# A nanobody against a putative lipoate-protein ligase A

A glutamate on a helix of this putative lipoate-protein ligase A sits at the heart of the binding site, between a hydrophobic patch and a stretch rich in arginine. In the starting nanobody, side chains from both CDR2 and CDR3 converged on it. All structures and binding effects described here come from computation, not experiment.

Target sequence: MPPDPLELTLATVHENLALDEAILVDADERDGPPVLRFWEQPDFAVVLGSSRRLADELDVGRCREDGVAVARRTSGGGTVVIGPGALNVTVVLAMDSAPELVTVDGTQAYVLGRIAESLRHVAPAVEVKGSGDLTIAGRKFSGSAQRRLRRRLLVHATILYDFPIARITRYLRTPGRQPDYRGGRTHEEFLMNLPVRRRILTESIRSAWSHSTLLTTTSDVPQDLLETLRVEKFSNRSWIERL

Starting nanobody: EVQLQASGGGLVQAGGSLRLSCAASGRTISIYRTAWFRQAPGKEREFVTAISWRSGRTSYTDSVKGRFTISRDNAKNTVYLEMNSLKPEDTAVYYCATESILFLRYGDDPDDYRYWGQGTQVTVSS

In silico complex, binder last:
């Protein structure tokens, strides 16, 4: 029986990032099936890209003032704010399941292209721009990043659908590296919410992989890997603040 | 925390066989990958073979492929190295080492491993 998409959000951003990594490592180790996961943090958090310098990316004082957690993911790319109204989507695929997946750029085009095509059924103007951004009329509602192991890869995206964009301006400094199409716009001029209800959003993204042998859900969350990752890495200040 | 005990070394004539054991103790060994390294006198420690406790997937350095076989017995928490068709150049101290699959890249560098057993001497006479 093919499993359904995993809709699972754990209590903390650190646990949710650890779960993504645990799923990826388990799939790589066991030649596991593809995975589609949806999660949405119930409170606001800042997630640093793996190589981003904390002091360059965020206003620590404002994060502390508002009780906003800071975490670091293992994928590259920029720093994001997540929380209510921002859907996180994780796709884990075998690298040998399509020829596009052997490169970073091919993977980006493959995964985001399929998501964009499905979203066009409810929002016809959706385009892929930059390095894996989803946009309408040049305004970004989603960014993505990937992490690659030997046989499996993970692409994850944050999709804004009812997010208070001012929180991004409050917690994040202006990014030093920007896509050309941004044109120097402020966060509030550049970013937008996709005006689609959450349920429609998840149904549309699920349909991008419907009738595909590439996407399955497992009820067997790899608890041993998750707990080790949570304790030794994602909740650990030495990882979060390493730059 | 994991503790390792390597054993089974000895003296053998070229063409002979030996079986090394690496007994592991500690919690959550199932998330680890165990490797054998060897160090000949005057040389650096080099990768020989590895096995994942979780998947059973193996890898071998080219010079031992077809002659050495790594296996695991999860019930005994022990990894075995069957060494056949031994050559004088296989003479070395053999070490088992282990690290969590969460923290290894591909696991052929000694610096990737936190936990090491005591070495066991293998001597192959001509």
């Amino acid at each position: 029986m093919p499993p359904d998409p995993l809709e699972l959000t754990l209590a903390t951003v650190h646990e949710n990032l650890a779960l993504d990594e645990a799923i990826l490592v388990d799939a790589d180790e066991r030649d596991g099936p593809p995975v589609l996961r949806f999660w949405e943090q119930p409170d606001f958090a800042v997630v640093l890209g793996s190589s981003r310098r904390l002091a360059d990316e965020l206003d620590v004082g404002r994060c502390r003032e508002d009780g906003v957690a800071v975490a670091r993911r293992t994928s590259g790319g920029g720093t994001v704010v997540i929380g209510p109204g921002a859907l996180n989507v994780t796709v884990v695929l075998a690298m040998d399941s399509a020829p596009e997946l052997v490169t970073v750029d091919g993977t980006q085009a493959y995964v985001l292209g399929r998501i964009a095509e499905s979203l066009r059924h409810v929002a016809p103007a959706v385009e892929v721009k930059g390095s894996g951004d989803l946009t309408i009329a040049g305004r970004k509602f989603s960014g993505s990043a990937q992490r690659r192991l030997r046989r499996r890869l993970l692409v994850h995206a944050t999709i804004l659908y009812d997010f208070p964009i001012a929180r991004i301006t409050r917690y994040l400094r202006t990014p030093g590296r920007q896509p050309d199409y941004r044109g120097g716009r402020t966060h509030e001029e550049f970013l937008m919410n996709l005006p689609v209800r959450r349920r429609i959003l998840t149904e549309s993204i699920r349909s991008a992989w419907s009738h595909s042998t590439l996407l399955t859900t497992t009820s067997d969350v790899p608890q041993d890997l998750l707990e080790t990752l949570r304790v030794e890495k994602f909740s650990n200040r030495s990882w979060i603040e390493r730059l | 925390e994991v503790q390792l005990q390597a054993s089974g070394g000895g003296l053998v004539q070229a063409g002979g066989s030996l079986r090394l054991s690496c007994a592991a103790s500690g919690r959550t060994i199932s998330i680890y990958r165990t490797a054998w390294f060897r160090q000949a006198p005057g040389k650096e420690r080099e990768f020989v073979t590895a096995i994942s406790w979780r998947s059973g997937r193996t890898s071998y350095t080219d010079s031992v492929k077809g002659r050495f076989t790594i296996s695991r017995d999860n019930a005994k928490n022990t990894v075995y190295l069957e060494m056949n068709s031994l050559k004088p150049e296989d003479t070395a101290v053999y070490y088992c080492a282990t690290e969590s699959i969460l923290f290894l890249r591909y696991g052929d560098d000694p610096d990737d491993y936190r936990y090491w057993g005591q070495g066991t001497q293998v001597t192959v006479s001509s």

Numbering is sequential along each chain, with no antibody scheme, and the central glutamate is the target's E29. Mutations are always in the nanobody. Each step was made on, and compared with, the best design up to that point, called the working design.

## The central glutamate and the hydrophobic patch

The first step combined S52I in CDR2 with I101L in CDR3. S52 had hydrogen-bonded to the target's E29, while I101 lay against V25, E29 and L225. Predicted binding was improved, and both mutations were kept. I52 now rested against E29, and L101 reached L225, T228 and L229 on the target's other helix. Leucine branches farther from the backbone than isoleucine and may fit this patch better, though either mutation could account for the gain.

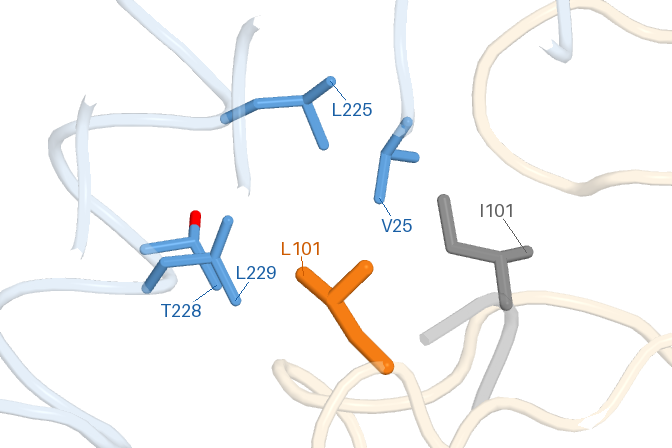
I101L beside target residues V25, L225, T228 and L229, with the old side chain in gray (laid onto the new pose), the new one in orange and the target in blue. In every panel, a dashed line is a polar contact in that particular model; the description keeps to bonds found in a majority of the models.

## Around the target's arginines

Next came R33N in CDR1 and Y106F in CDR3. R33 sat near the like charge of the target's R150, and Y106 touched D28, L149 and R150, with a hydrogen bond to D28. The predicted effect was negative, so the working design stood. N33 made no lasting contact, and F106 held only R150. Losing the tyrosine hydroxyl may have mattered, as may a broken salt bridge between the nanobody's R27 and the target's E232.

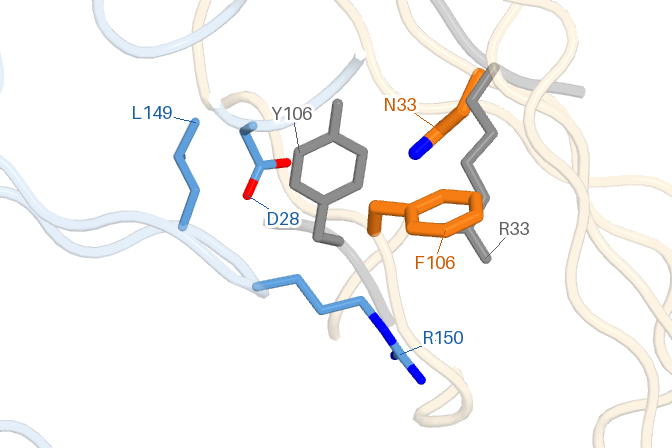
Y106F and R33N, with target residues D28, L149 and R150.

R33S was then paired with R57D. Besides R33 near R150, this replaced a CDR2 arginine that bonded to the target's E29 backbone and formed a salt bridge with D31, close to R151. The pair was computed to be strongly unfavorable and was dropped. S33 had no steady partner, D57 only grazed the target, and the nanobody's S55 lost its hydrogen bonds to E29. An aspartate probably sits poorly beside these acidic residues.

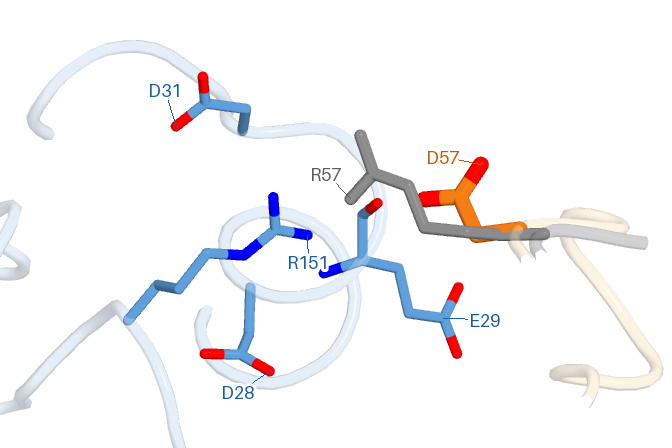
R57D, with target residues D28, E29, D31 and R151.

The following step made Y106E and R114A, replacing the tyrosine against the target's D28, L149 and R150 and a CDR3 arginine with no steady contact. It was predicted to stabilize the complex, and both mutations entered the working design. E106 made a backbone hydrogen bond to R150, A114 stayed clear of the target, and the nanobody's F103 gained contact with W239. Both changes made CDR3 more negative, which may suit the nearby arginines.

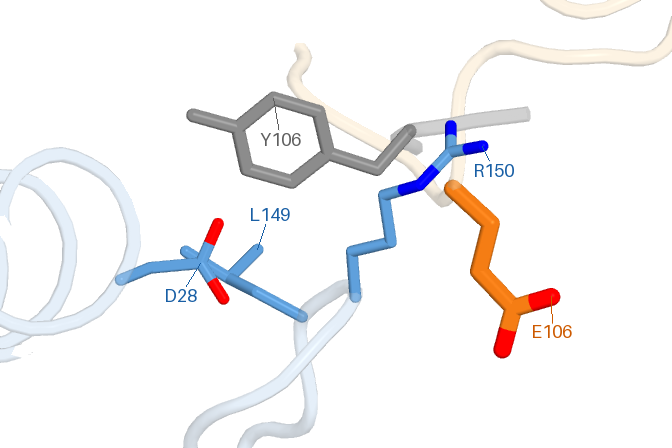
Y106E, with target residues D28, L149 and R150.

## Nonpolar contacts along the helices

I29R and L104A followed. The nanobody's I29 had only brushed the target's T228 and E232, whereas L104 leaned on V25 and bonded through its backbone to R147. Predicted binding was sharply reduced, and neither was kept. R29 found no salt bridge, and A104 retained the backbone bond but lost V25. The nanobody's Y32 and S55 also lost hydrogen bonds to E29, so shortening the leucine may have loosened the surrounding interface.

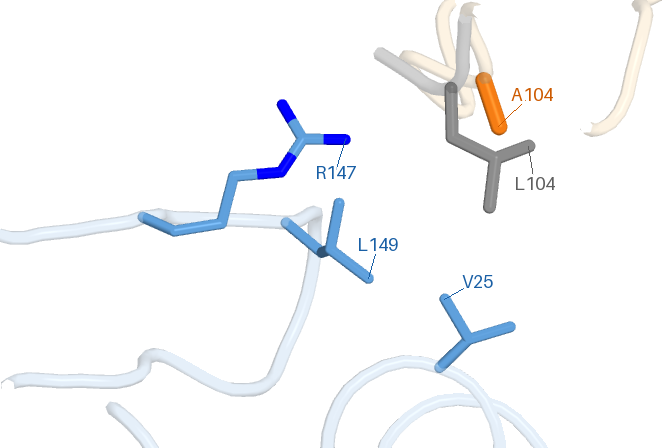
L104A, with target residues V25, R147 and L149.

Another step joined R54I to L101W. R54 formed salt bridges with the target's D26, E29 and D224, and L101 nestled among V25, L225, T228 and L229. The predicted effect was strongly negative, and the pair was discarded. No reliable binding geometry emerged, so new contacts could not be assigned. Plausibly, isoleucine left the acids without a partner, tryptophan crowded the patch, or both.

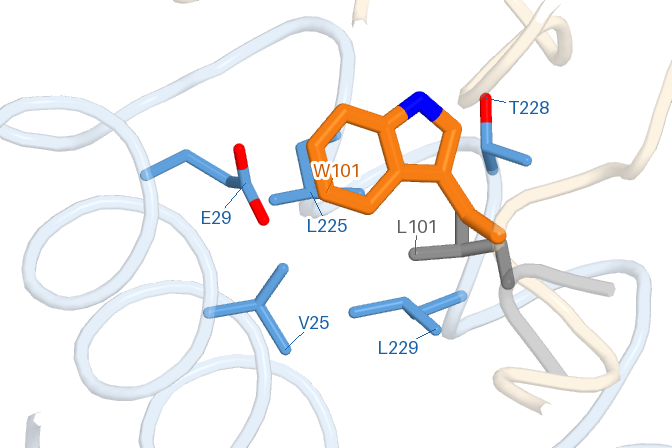
L101W, with target residues V25, E29, L225, T228 and L229.

## CDR3 beside R148 and R150

D109G and D112S removed two CDR3 aspartates, neither in steady contact with the target. This was computed to be favorable, and both mutations were carried forward. G109 stayed out of contact and S112 just reached the target's R150. Meanwhile, the nanobody's E106 gained a salt bridge with R148, and its D108 settled against R150. The loop may have rearranged to present its remaining acids better; more negative charge was evidently not a general recipe.

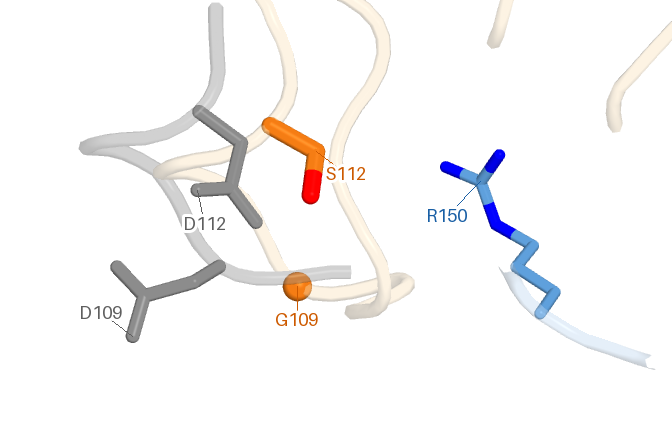
D112S and D109G, with target residue R150.

E106Y then restored the tyrosine, alongside A114Q. E106 had been touching the target's R148 and L149, with its salt bridge to R148, and A114 had no regular partner. Predicted binding was essentially unchanged, so the working design kept E106 and A114. Y106 touched the same two residues without the bridge, and Q114 made no steady contact. The bridge thus looked dispensable, and the earlier gain may have owed something to removing R114.

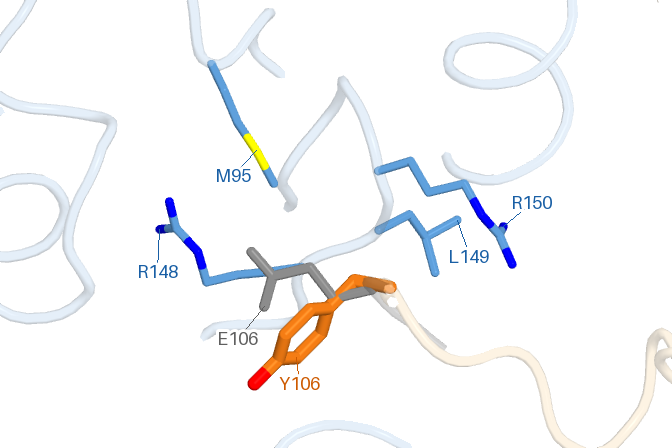
E106Y, with target residues M95, R148, L149 and R150.

## Charges facing E29 and R150

R33H came with I52D. R33 lay against the target's R150, and I52 against E29. The pair was predicted to destabilize the complex severely and was set aside. The model could not place the nanobody with confidence. An aspartate next to E29 would be expected to repel it, although the histidine may also have contributed.

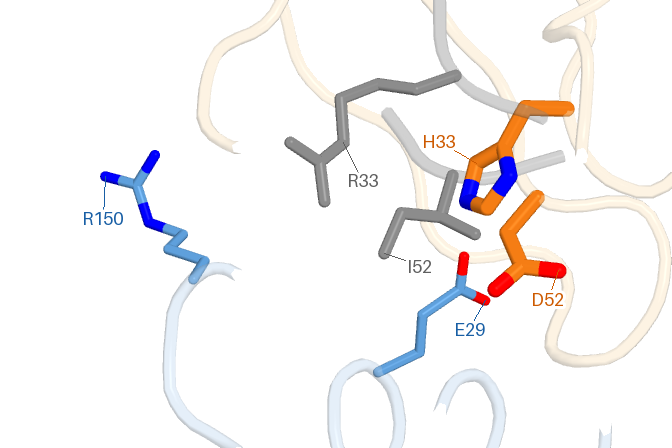
I52D and R33H, with target residues E29 and R150.

The next step was E99R with L102M. E99 formed a salt bridge with the target's R150, while L102 touched E232 and K233 and made a backbone hydrogen bond to K233. Predicted binding fell steeply, leaving the working design as it was. M102 preserved the leucine's contacts, but R99 had no steady partner, and the nanobody's L101 slipped off V25 and T228. Reversing the charge opposite R150 seems the likelier cause.

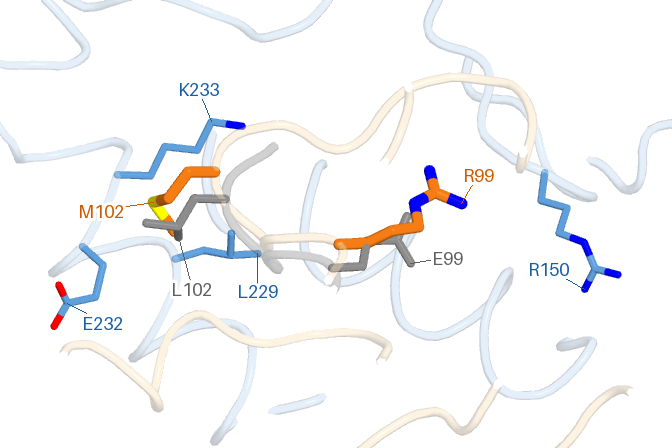
L102M and E99R, with target residues R150, L229, E232 and K233.

## The rim and the acidic cluster

I29T and L102D changed two residues near the target's E232: I29 lightly touched it and T228, and L102 lay against it and K233. The step was computed to be unfavorable and was not adopted. T29 gained a hydrogen bond to E232. D102 kept hold of K233 but lost E232, and neighboring L101 lost V25. A charged residue at 102 may have disturbed the nonpolar packing beside it.

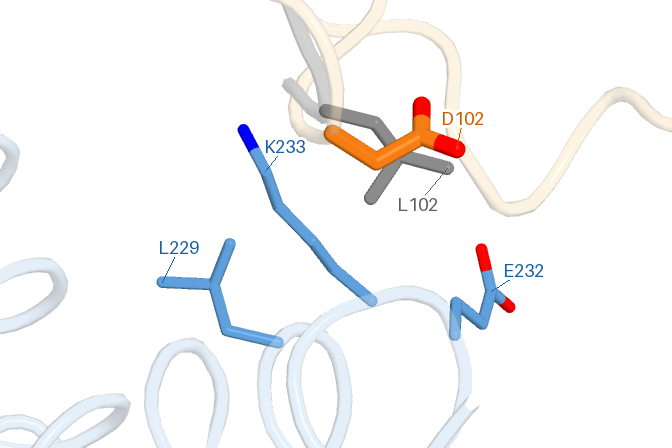
L102D, with target residues L229, E232 and K233.

R27P and R54Y each replaced an arginine. R27 had paired with the target's E232, and R54 with D26, E29 and D224. The predicted effect was large and negative, and both arginines stayed. P27 made no steady contact. Y54 hydrogen-bonded to D26 and touched E29, P222 and L225, but a neutral ring cannot balance an acidic cluster. The nanobody's R57 gained a salt bridge to E29, apparently too little to compensate.

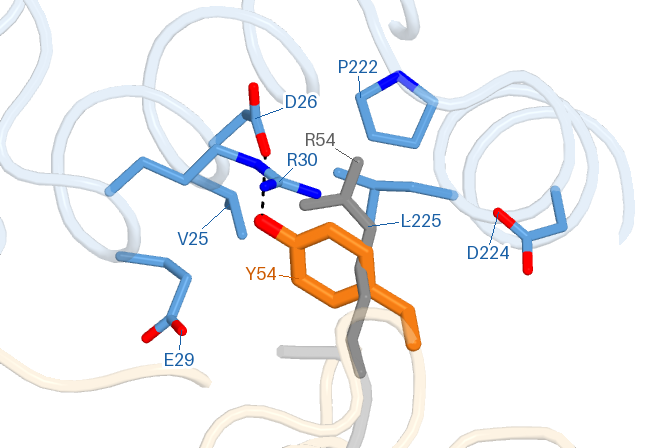
R54Y, with target residues V25, D26, E29, R30, P222, D224 and L225.

## From L149 back to the center

R105Y and E106W brought aromatic rings into CDR3. R105 had skimmed the target's L149 and R150, and E106 touched L149 and bridged to R148. Predicted binding was reduced, so the working design was retained. Y105 had no lasting contact, and W106 touched only L149. Since tyrosine had been tolerated at 106, losing contact with R148 altogether, or changing 105, is a likelier explanation than losing the charge.

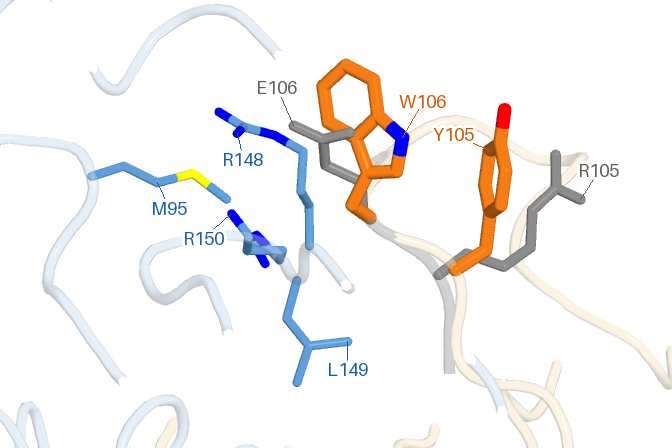
E106W and R105Y, with target residues M95, R148, L149 and R150.

Y32H was combined with L101E. Y32, in CDR1, touched the target's V25 and hydrogen-bonded to E29, while L101 filled the hydrophobic patch. These mutations were computed to be highly unfavorable and were left behind. H32 still bonded to E29 but lost V25, E101 touched only L225, and the nanobody's R54 lost its bridge to D26. The cost of putting a carboxylate in a nonpolar patch probably contributed.

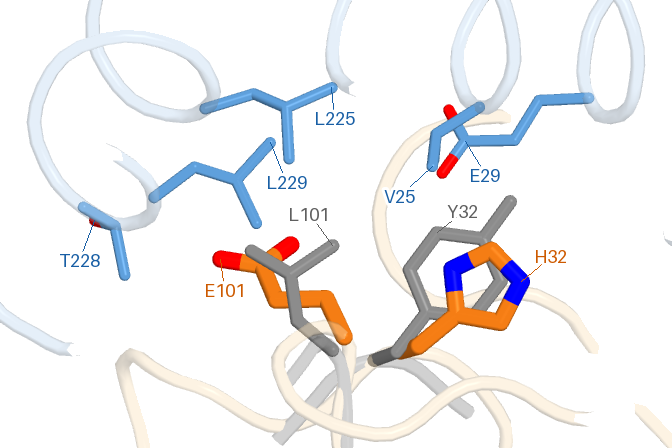
L101E and Y32H, with target residues V25, E29, L225, T228 and L229.

S55N was tried together with E99R. S55 held the target's E29 through side-chain and backbone hydrogen bonds, and E99 paired with R150. The step was predicted to destabilize the complex greatly and was not kept. N55 made only glancing contact with E29 and R30, R99 again had no partner, and the nanobody's L101 lost V25 and L229. Both steps containing E99R fared poorly, which points toward that reversal without clearing S55N.

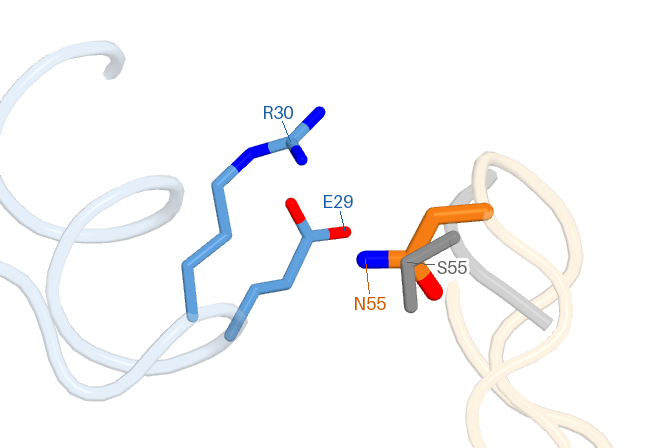
S55N, with target residues E29 and R30.

## What this target wants

The best design carried S52I, I101L, Y106E, D109G, D112S and R114A. Its predicted binding was greatly improved over the start, and its interface was modelled with confidence.

Final nanobody: EVQLQASGGGLVQAGGSLRLSCAASGRTISIYRTAWFRQAPGKEREFVTAIIWRSGRTSYTDSVKGRFTISRDNAKNTVYLEMNSLKPEDTAVYYCATESLLFLREGDGPDSYAYWGQGTQVTVSS

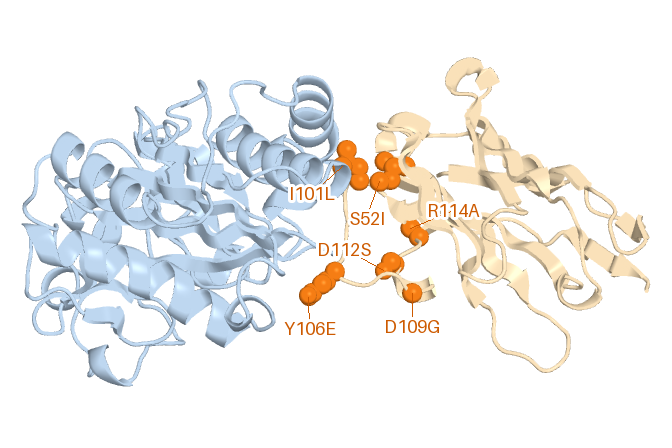
The whole final complex, with the target in pale blue, the nanobody in pale orange and side chains that differ from the start as orange spheres.

Because mutations came in pairs, individual preferences remain inferences. The predictions favor surrounding the target's E29 with hydrogen bonds from Y32 and S55 and nonpolar contact from I52. They favor arginine at 54 for the target's D26, E29 and D224, at 57 for D31, and at 27 for E232. Leucines at nanobody positions 101 and 104 suit the patch around V25, with another at 102 against E232 and K233.

On the basic side, the predictions favor E99 and D108 facing the target's R150, and either glutamate or tyrosine at 106 beside R148. R33 is best left alone despite its charge, since every pair that replaced it reduced predicted binding. They disfavor acids at 52, 57 and 102, charge or great bulk at 101, and arginine at 99. Charged CDR3 residues without a partner, such as those originally at 109, 112 and 114, appear worth replacing with small neutral ones.